# Side-chain swaps in a minibinder against 5-hydroxyisourate hydrolase

Target, 5-hydroxyisourate hydrolase from Pseudomonadota: MAVLTSHTLNGFDGTHAGFIPVRLINLTNQNCLFDTQMDAGGRLKETLDARLLSPEARYELVFETKDYWQNQDLIRARLHIMDEIIFRFSMPDREGHYHIPIIINPNSYSVWWSGD

Starting minibinder, 93 residues: SDYVTEADVKENERLKKEVEEHGKKMTSKQLLEVRDRILALAKSISPILGEHMQNVFEFVEEEGASDSALLNIAQMLLDNMEDVMEYILEKQQ

In silico complex, binder last:
Amino acid sequence: MAVLTSHTLNGFDGTHAGFIPVRLINLTNQNCLFDTQMDAGGRLKETLDARLLSPEARYELVFETKDYWQNQDLIRARLHIMDEIIFRFSMPDREGHYHIPIIINPNSYSVWWSGD
Amino acid sequence: SDYVTEADVKENERLKKEVEEHGKKMTSKQLLEVRDRILALAKSISPILGEHMQNVFEFVEEEGASDSALLNIAQMLLDNMEDVMEYILEKQQ
Repeated sequence: MAVLTSHTLNGFDGTHAGFIPVRLINLTNQNCLFDTQMDAGGRLKETLDARLLSPEARYELVFETKDYWQNQDLIRARLHIMDEIIFRFSMPDREGHYHIPIIINPNSYSVWWSGD
Repeated sequence: SDYVTEADVKENERLKKEVEEHGKKMTSKQLLEVRDRILALAKSISPILGEHMQNVFEFVEEEGASDSALLNIAQMLLDNMEDVMEYILEKQQ
């Protein structure tokens, strides 16, 4: 089993960003491996069946951030054009642990893989 | 109360220039010194802003960010600080 984890922080006010819709798509075959939301503490943990993973496949992790920012009166940008954040990657180790934290702002974001 | 001095504006400008021009060549220690200067500036301007930016840096460390990610986050926070300073300066008028 591979394990995918994530954690979302609001980079403007330093709080954890909960309940953001998040999904994982296999771009090679268009299969959705999960379609869920971040928990109240802004965390995600999904176990992935190794039989559904291909070392050659490309995946995208999608964070649907539009509604999160629309509910933030104090930090809402006047013009808001970032509706989703997409991180495209591969999972060559079908038994790997992939931790993908993200910091979100109304007009920018930072996403990375922590390794190990 | 939140308050911005000319020295605060100049410090933010110096930090942005240092990160843009030399950030990729900075050692881990130099990046942590930049972090400490960002936090000191934020706290000087607003205790709430200082707390928020401290939470961001704590998240970065806890979540295992690379020096490259820390550098990018420092650039983001300096841009955010510039926006906050502009807002506070307007209110000081």

The site combined a stretch of target strands, carrying His7, Leu9, His99, Ile103 and Asn105, with loops that included Gly11 to Gly14, Pro101 and Trp112. The binder met it with helix 3 (His52, Asn55, Val56, Phe59 and Glu63), helix 4 (Ala69, Ile73, Met76 and Asn80) and Ala65 in the loop between them. All structures and outcomes here were computed rather than measured, so real binding may differ.

## 1. V60M

The V60M variant ranked lower than the start. Val60, on binder helix 3, had only grazed the target's Ile103, and with methionine the binder could not be placed reliably. The longer side chain may have lacked room, but there was no dependable structure to check.

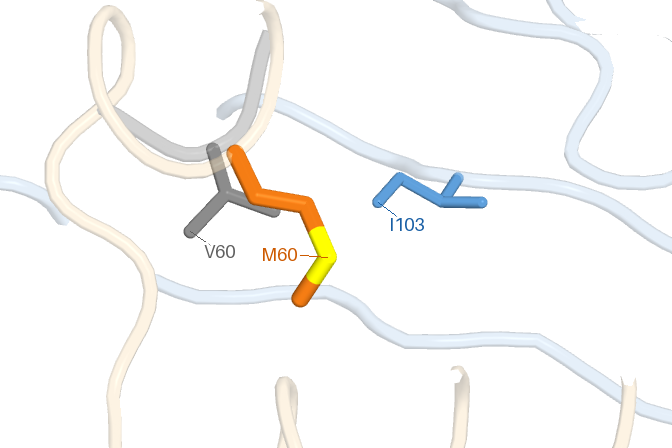
V60M beside target Ile103, with the old side chain in gray, the new one in orange and the target in blue. The close-ups each come from a single predicted structure, whose polar contacts are dashed; the text goes by what most predictions agree on, which may be fewer bonds.

## 2. F59I

F59I was predicted to be harmful. From helix 3, Phe59 had lain against target His7, Thr8, Leu9, His16, Pro101, Ile103 and Trp112. The isoleucine variant gave no trustworthy complex, perhaps because a short, branched side chain could not cover the surface that the flat ring had.

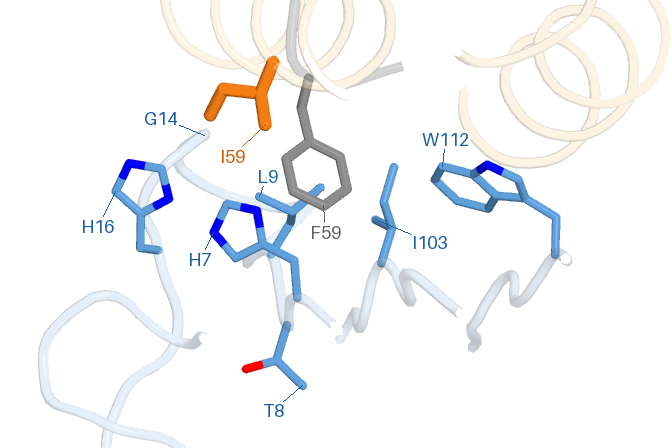
F59I among target residues including His7, Leu9, His16, Ile103 and Trp112.

## 3. E63D

With E63D, the design ranked lower. Glu63, at the end of helix 3, had hydrogen-bonded to target His7 and His99, rested against Pro101 and made a backbone hydrogen bond to Ser114. Aspartate keeps the charge but is one carbon shorter, so it may have fallen short of the histidines; the variant's placement was too uncertain to tell.

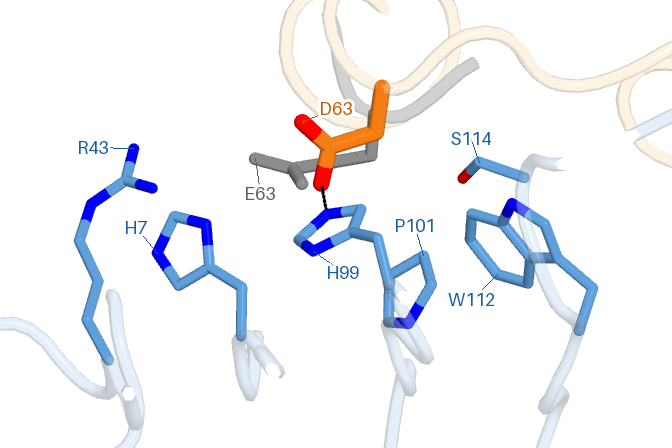
E63D with target His7, Arg43, His99, Pro101, Trp112 and Ser114.

## 4. I73Y

The I73Y swap was predicted to be damaging, and the start remained the working design. Ile73 on helix 4 had made hydrophobic contact with target Ile103 and Trp112. No convincing arrangement emerged with tyrosine, whose large ring and polar tip plausibly suited that spot poorly.

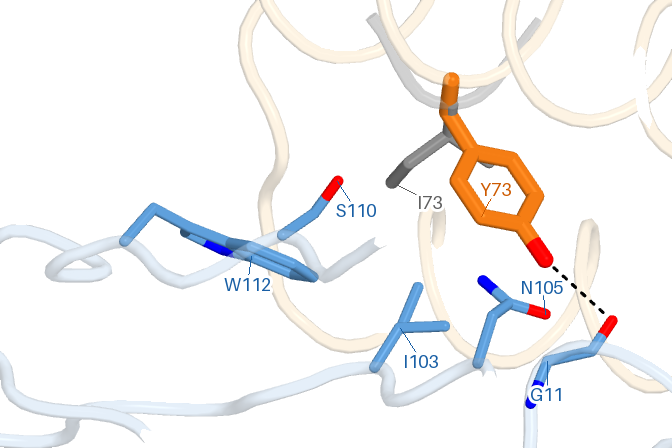
I73Y with target Gly11, Ile103, Asn105, Ser110 and Trp112.

## 5. D83V

D83V ranked higher and gave the new working design. Asp83, further along helix 4, had made no consistent contact with the target, whereas valine settled against the target's Phe12. A nonpolar side chain is a better partner for a phenyl ring than a carboxylate is, and it probably extended the hydrophobic interface to this loop residue.

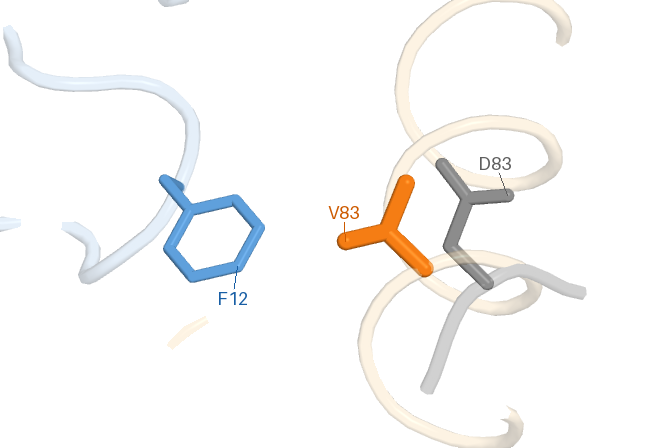
D83V next to target Phe12.

## 6. F59M

F59M ranked below the working design. Methionine kept the contact with target Leu9 but gave up those with His7, His16, Pro101, Ile103 and Trp112. A salt bridge appeared between binder Glu63 and target Arg43, apparently too little to make up for the ring. As with isoleucine, being hydrophobic did not seem to be enough.

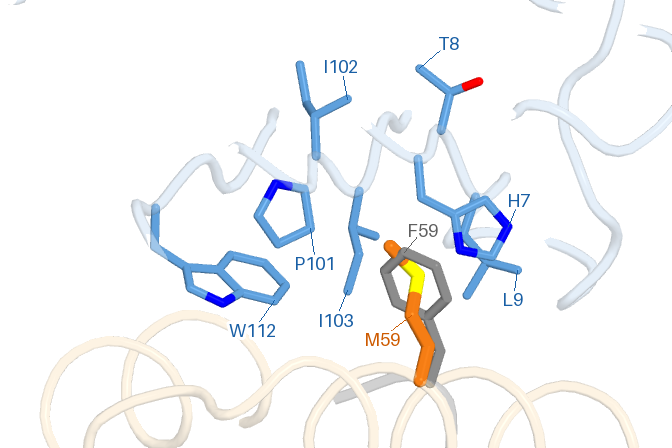
F59M among target residues including His7, Leu9, Pro101, Ile103 and Trp112.

## 7. V60A

V60A was predicted to be strongly advantageous and joined D83V in the working design. Valine had brushed target Ile103 and Trp112, and alanine brushed only Trp112, so its own contacts did not explain the gain. Elsewhere, binder Met76 picked up target Tyr109. Since methionine at position 60 had ranked lower, one reading is that less bulk there let the helices seat better on the target.

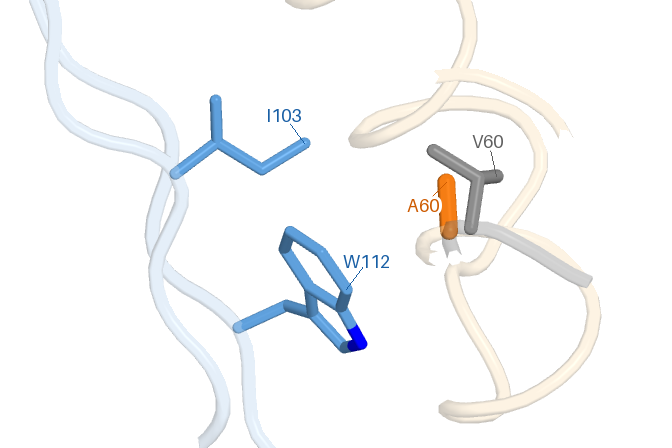
V60A with target Ile103 and Trp112.

## 8. F59S

The F59S variant ranked far lower. Of the ring's target partners, the small, polar serine retained only Leu9. The losses spread along helix 3: binder Asn55 no longer hydrogen-bonded to the backbone of target Gly14, and binder Val56 came off target Leu9. The salt bridge from binder Glu63 to target Arg43 appeared again without rescuing the design. The ring seemed to support its neighbors' contacts as well as its own.

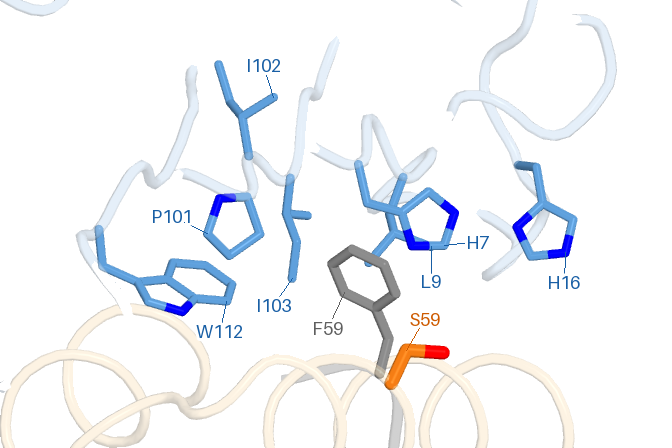
F59S with target residues including His7, Leu9, His16, Pro101, Ile103 and Trp112.

## 9. V84I

V84I was predicted to be harmful. At this helix 4 position, valine and isoleucine both leaned on target Phe12, so the contacts offered no explanation. The extra carbon may simply have fitted less comfortably against the ring.

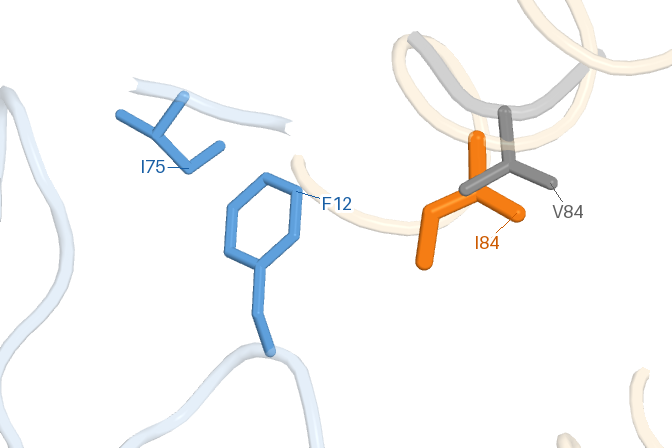
V84I near target Phe12 and Ile75.

## 10. S66P

S66P was predicted to be helpful and was carried forward with V60A/D83V. Ser66, in the loop between helices 3 and 4, had had no lasting target contact, while proline lay against target Trp112. Proline rings pair well with aromatic faces, and the restricted backbone may also have steadied the loop.

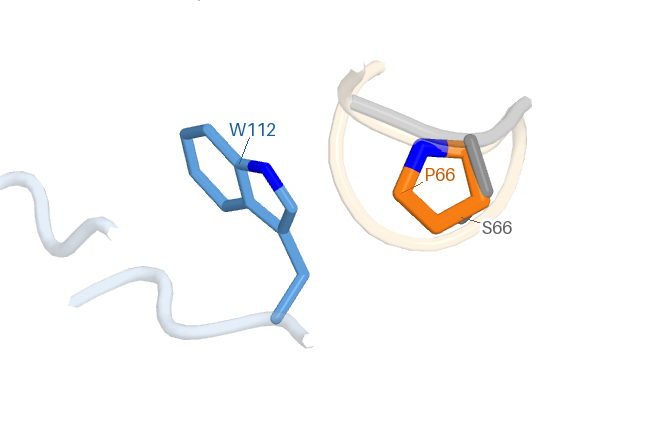
S66P beside target Trp112.

## 11. M76K

M76K ranked far below the working design. Met76, in the middle of helix 4, had nestled against target Ile103, Asn105 and Tyr109; lysine left these for Ser108. Binder Glu63 also lost its packing against target Trp112, although binder Asn72 gained a hydrogen bond to target Ser110. The likely problem was a charged group, costly to bury, in a place that had suited an uncharged chain.

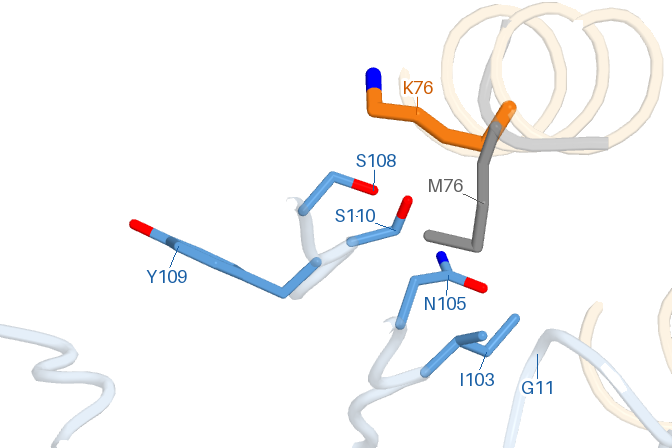
M76K with target residues including Ile103, Asn105, Ser108, Tyr109 and Ser110.

## 12. A69L

The A69L swap was predicted to be severely damaging. Alanine and leucine, near the start of helix 4, both touched target Trp112. With leucine, however, binder Pro66 and Ile73 lost that tryptophan, and binder Glu63 stopped packing against target His7. The larger side chain appeared to act as a wedge, holding its neighbors away from the surface.

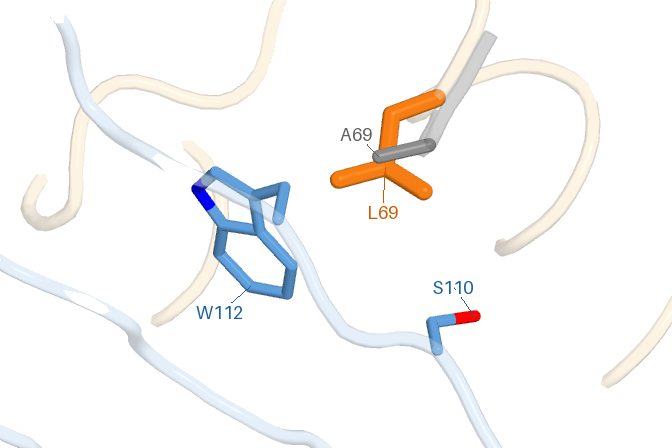
A69L with target Ser110 and Trp112.

## 13. G64M

G64M was predicted to be harmless, ranking about level with the working design, and was not kept. Glycine and methionine at this loop position both just skimmed target Trp112 and Ser114. There seemed to be room for a side chain but little for it to grip.

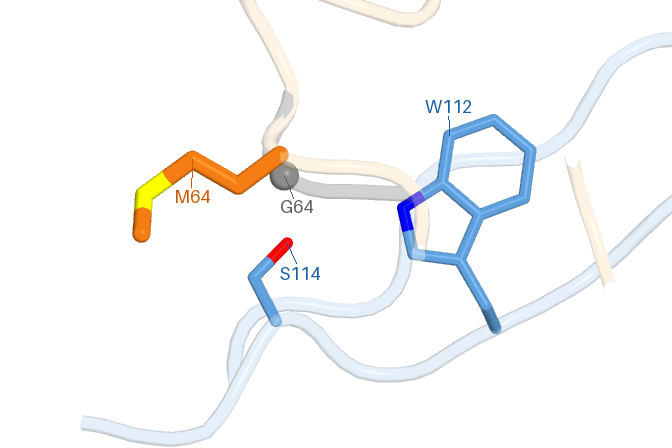
G64M near target Trp112 and Ser114.

## 14. A65L

With A65L, the design ranked far lower. Like the alanine in this loop position, leucine contacted target Trp112. Yet binder Phe59 and Glu63 both lost their packing against that residue, and Glu63 lost its backbone hydrogen bond to it too. As at position 69, added bulk probably disturbed a close fit that several residues shared.

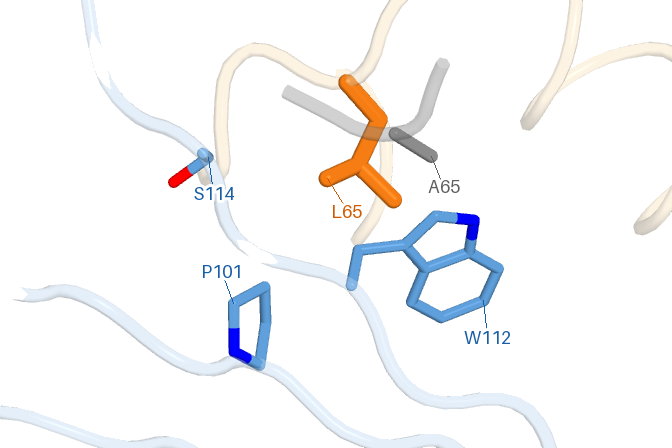
A65L with target Pro101, Trp112 and Ser114.

## 15. F59L

F59L was predicted to be very harmful. Leucine reached target Leu9 and His16 but missed His7, Pro101, Ile103 and Trp112. Binder Val56 lost target Leu9, and even binder Val84, on the other helix, lost target Phe12, suggesting a shift in how the whole binder sat. Like isoleucine, methionine and serine, leucine presumably lacked the breadth to stand in for the ring.

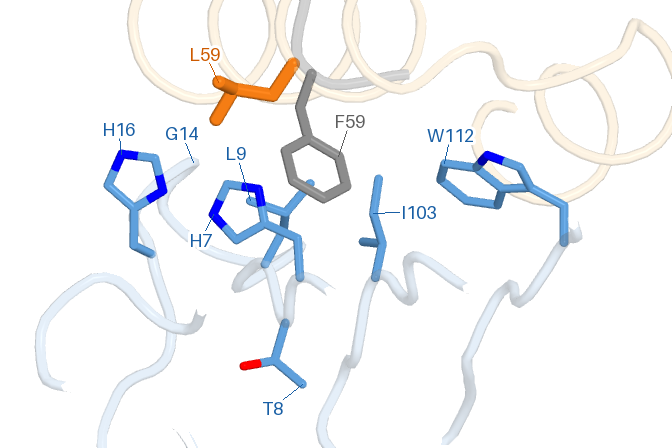
F59L among target residues including His7, Leu9, His16, Ile103 and Trp112.

## 16. A65G

A65G was predicted to be tolerated, with about the same rank, and the working design kept alanine. Removing the methyl group reduced the contact with target Trp112 to a glancing one. Set beside the leucine result, this suggested that staying small mattered more at position 65 than the contact itself.

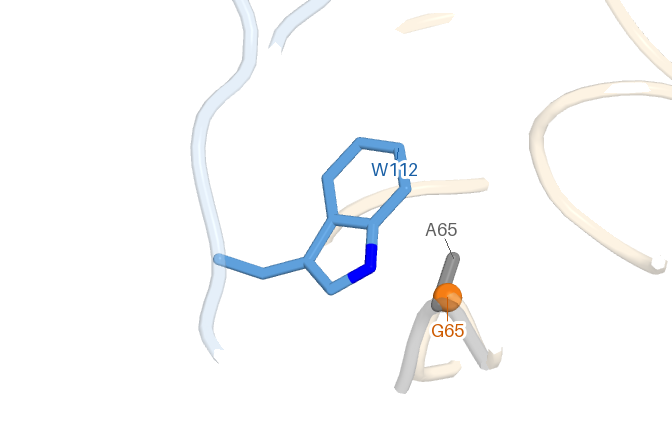
A65G next to target Trp112.

## 17. P66A

The P66A variant ranked lower, so proline stayed. Alanine, like the original serine, failed to hold the contact with target Trp112. This supported a benefit specific to proline, though it could not separate ring packing from loop stiffening.

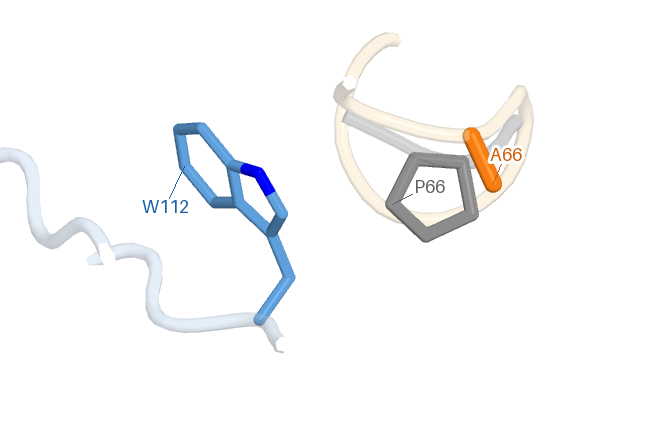
P66A beside target Trp112.

## The final design

The best design overall carried V60A/S66P/D83V. It ranked far higher than the start, and its interface was predicted with confidence.

Final sequence: SDYVTEADVKENERLKKEVEEHGKKMTSKQLLEVRDRILALAKSISPILGEHMQNVFEFAEEEGAPDSALLNIAQMLLDNMEVVMEYILEKQQ

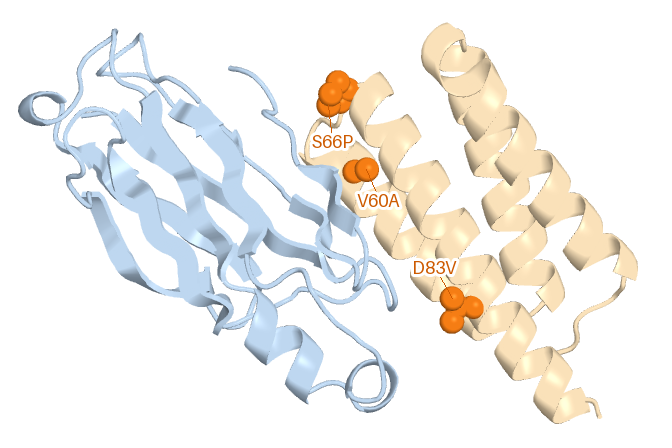
The whole final complex, with the target in pale blue, the binder in pale orange and the side chains that differ from the start as orange spheres.

## What this target wants from a binder

The predictions favored an interface carried by four binder residues. On helix 3, these were the aromatic ring of Phe59, spanning target Leu9, Ile103 and Trp112, and the full length of Glu63, reaching target His7 and His99. On helix 4, they were the aliphatic Ile73 and the uncharged Met76, both against target Ile103. Around this core, the favored choices were proline at 66 against target Trp112, valines at 83 and 84 against target Phe12, and small residues where space seemed tight: alanine at 60 and 69, and alanine or glycine at 65. Position 64 accepted either glycine or methionine.

The changes to avoid, on these predictions, were removing the ring at 59, shortening 63, placing tyrosine at 73 or lysine at 76, and enlarging 60, 65, 69 or 84. Around target Trp112 especially, they favored several compact side chains sharing the ring over a bulky one that kept its own contact while its neighbors lost theirs.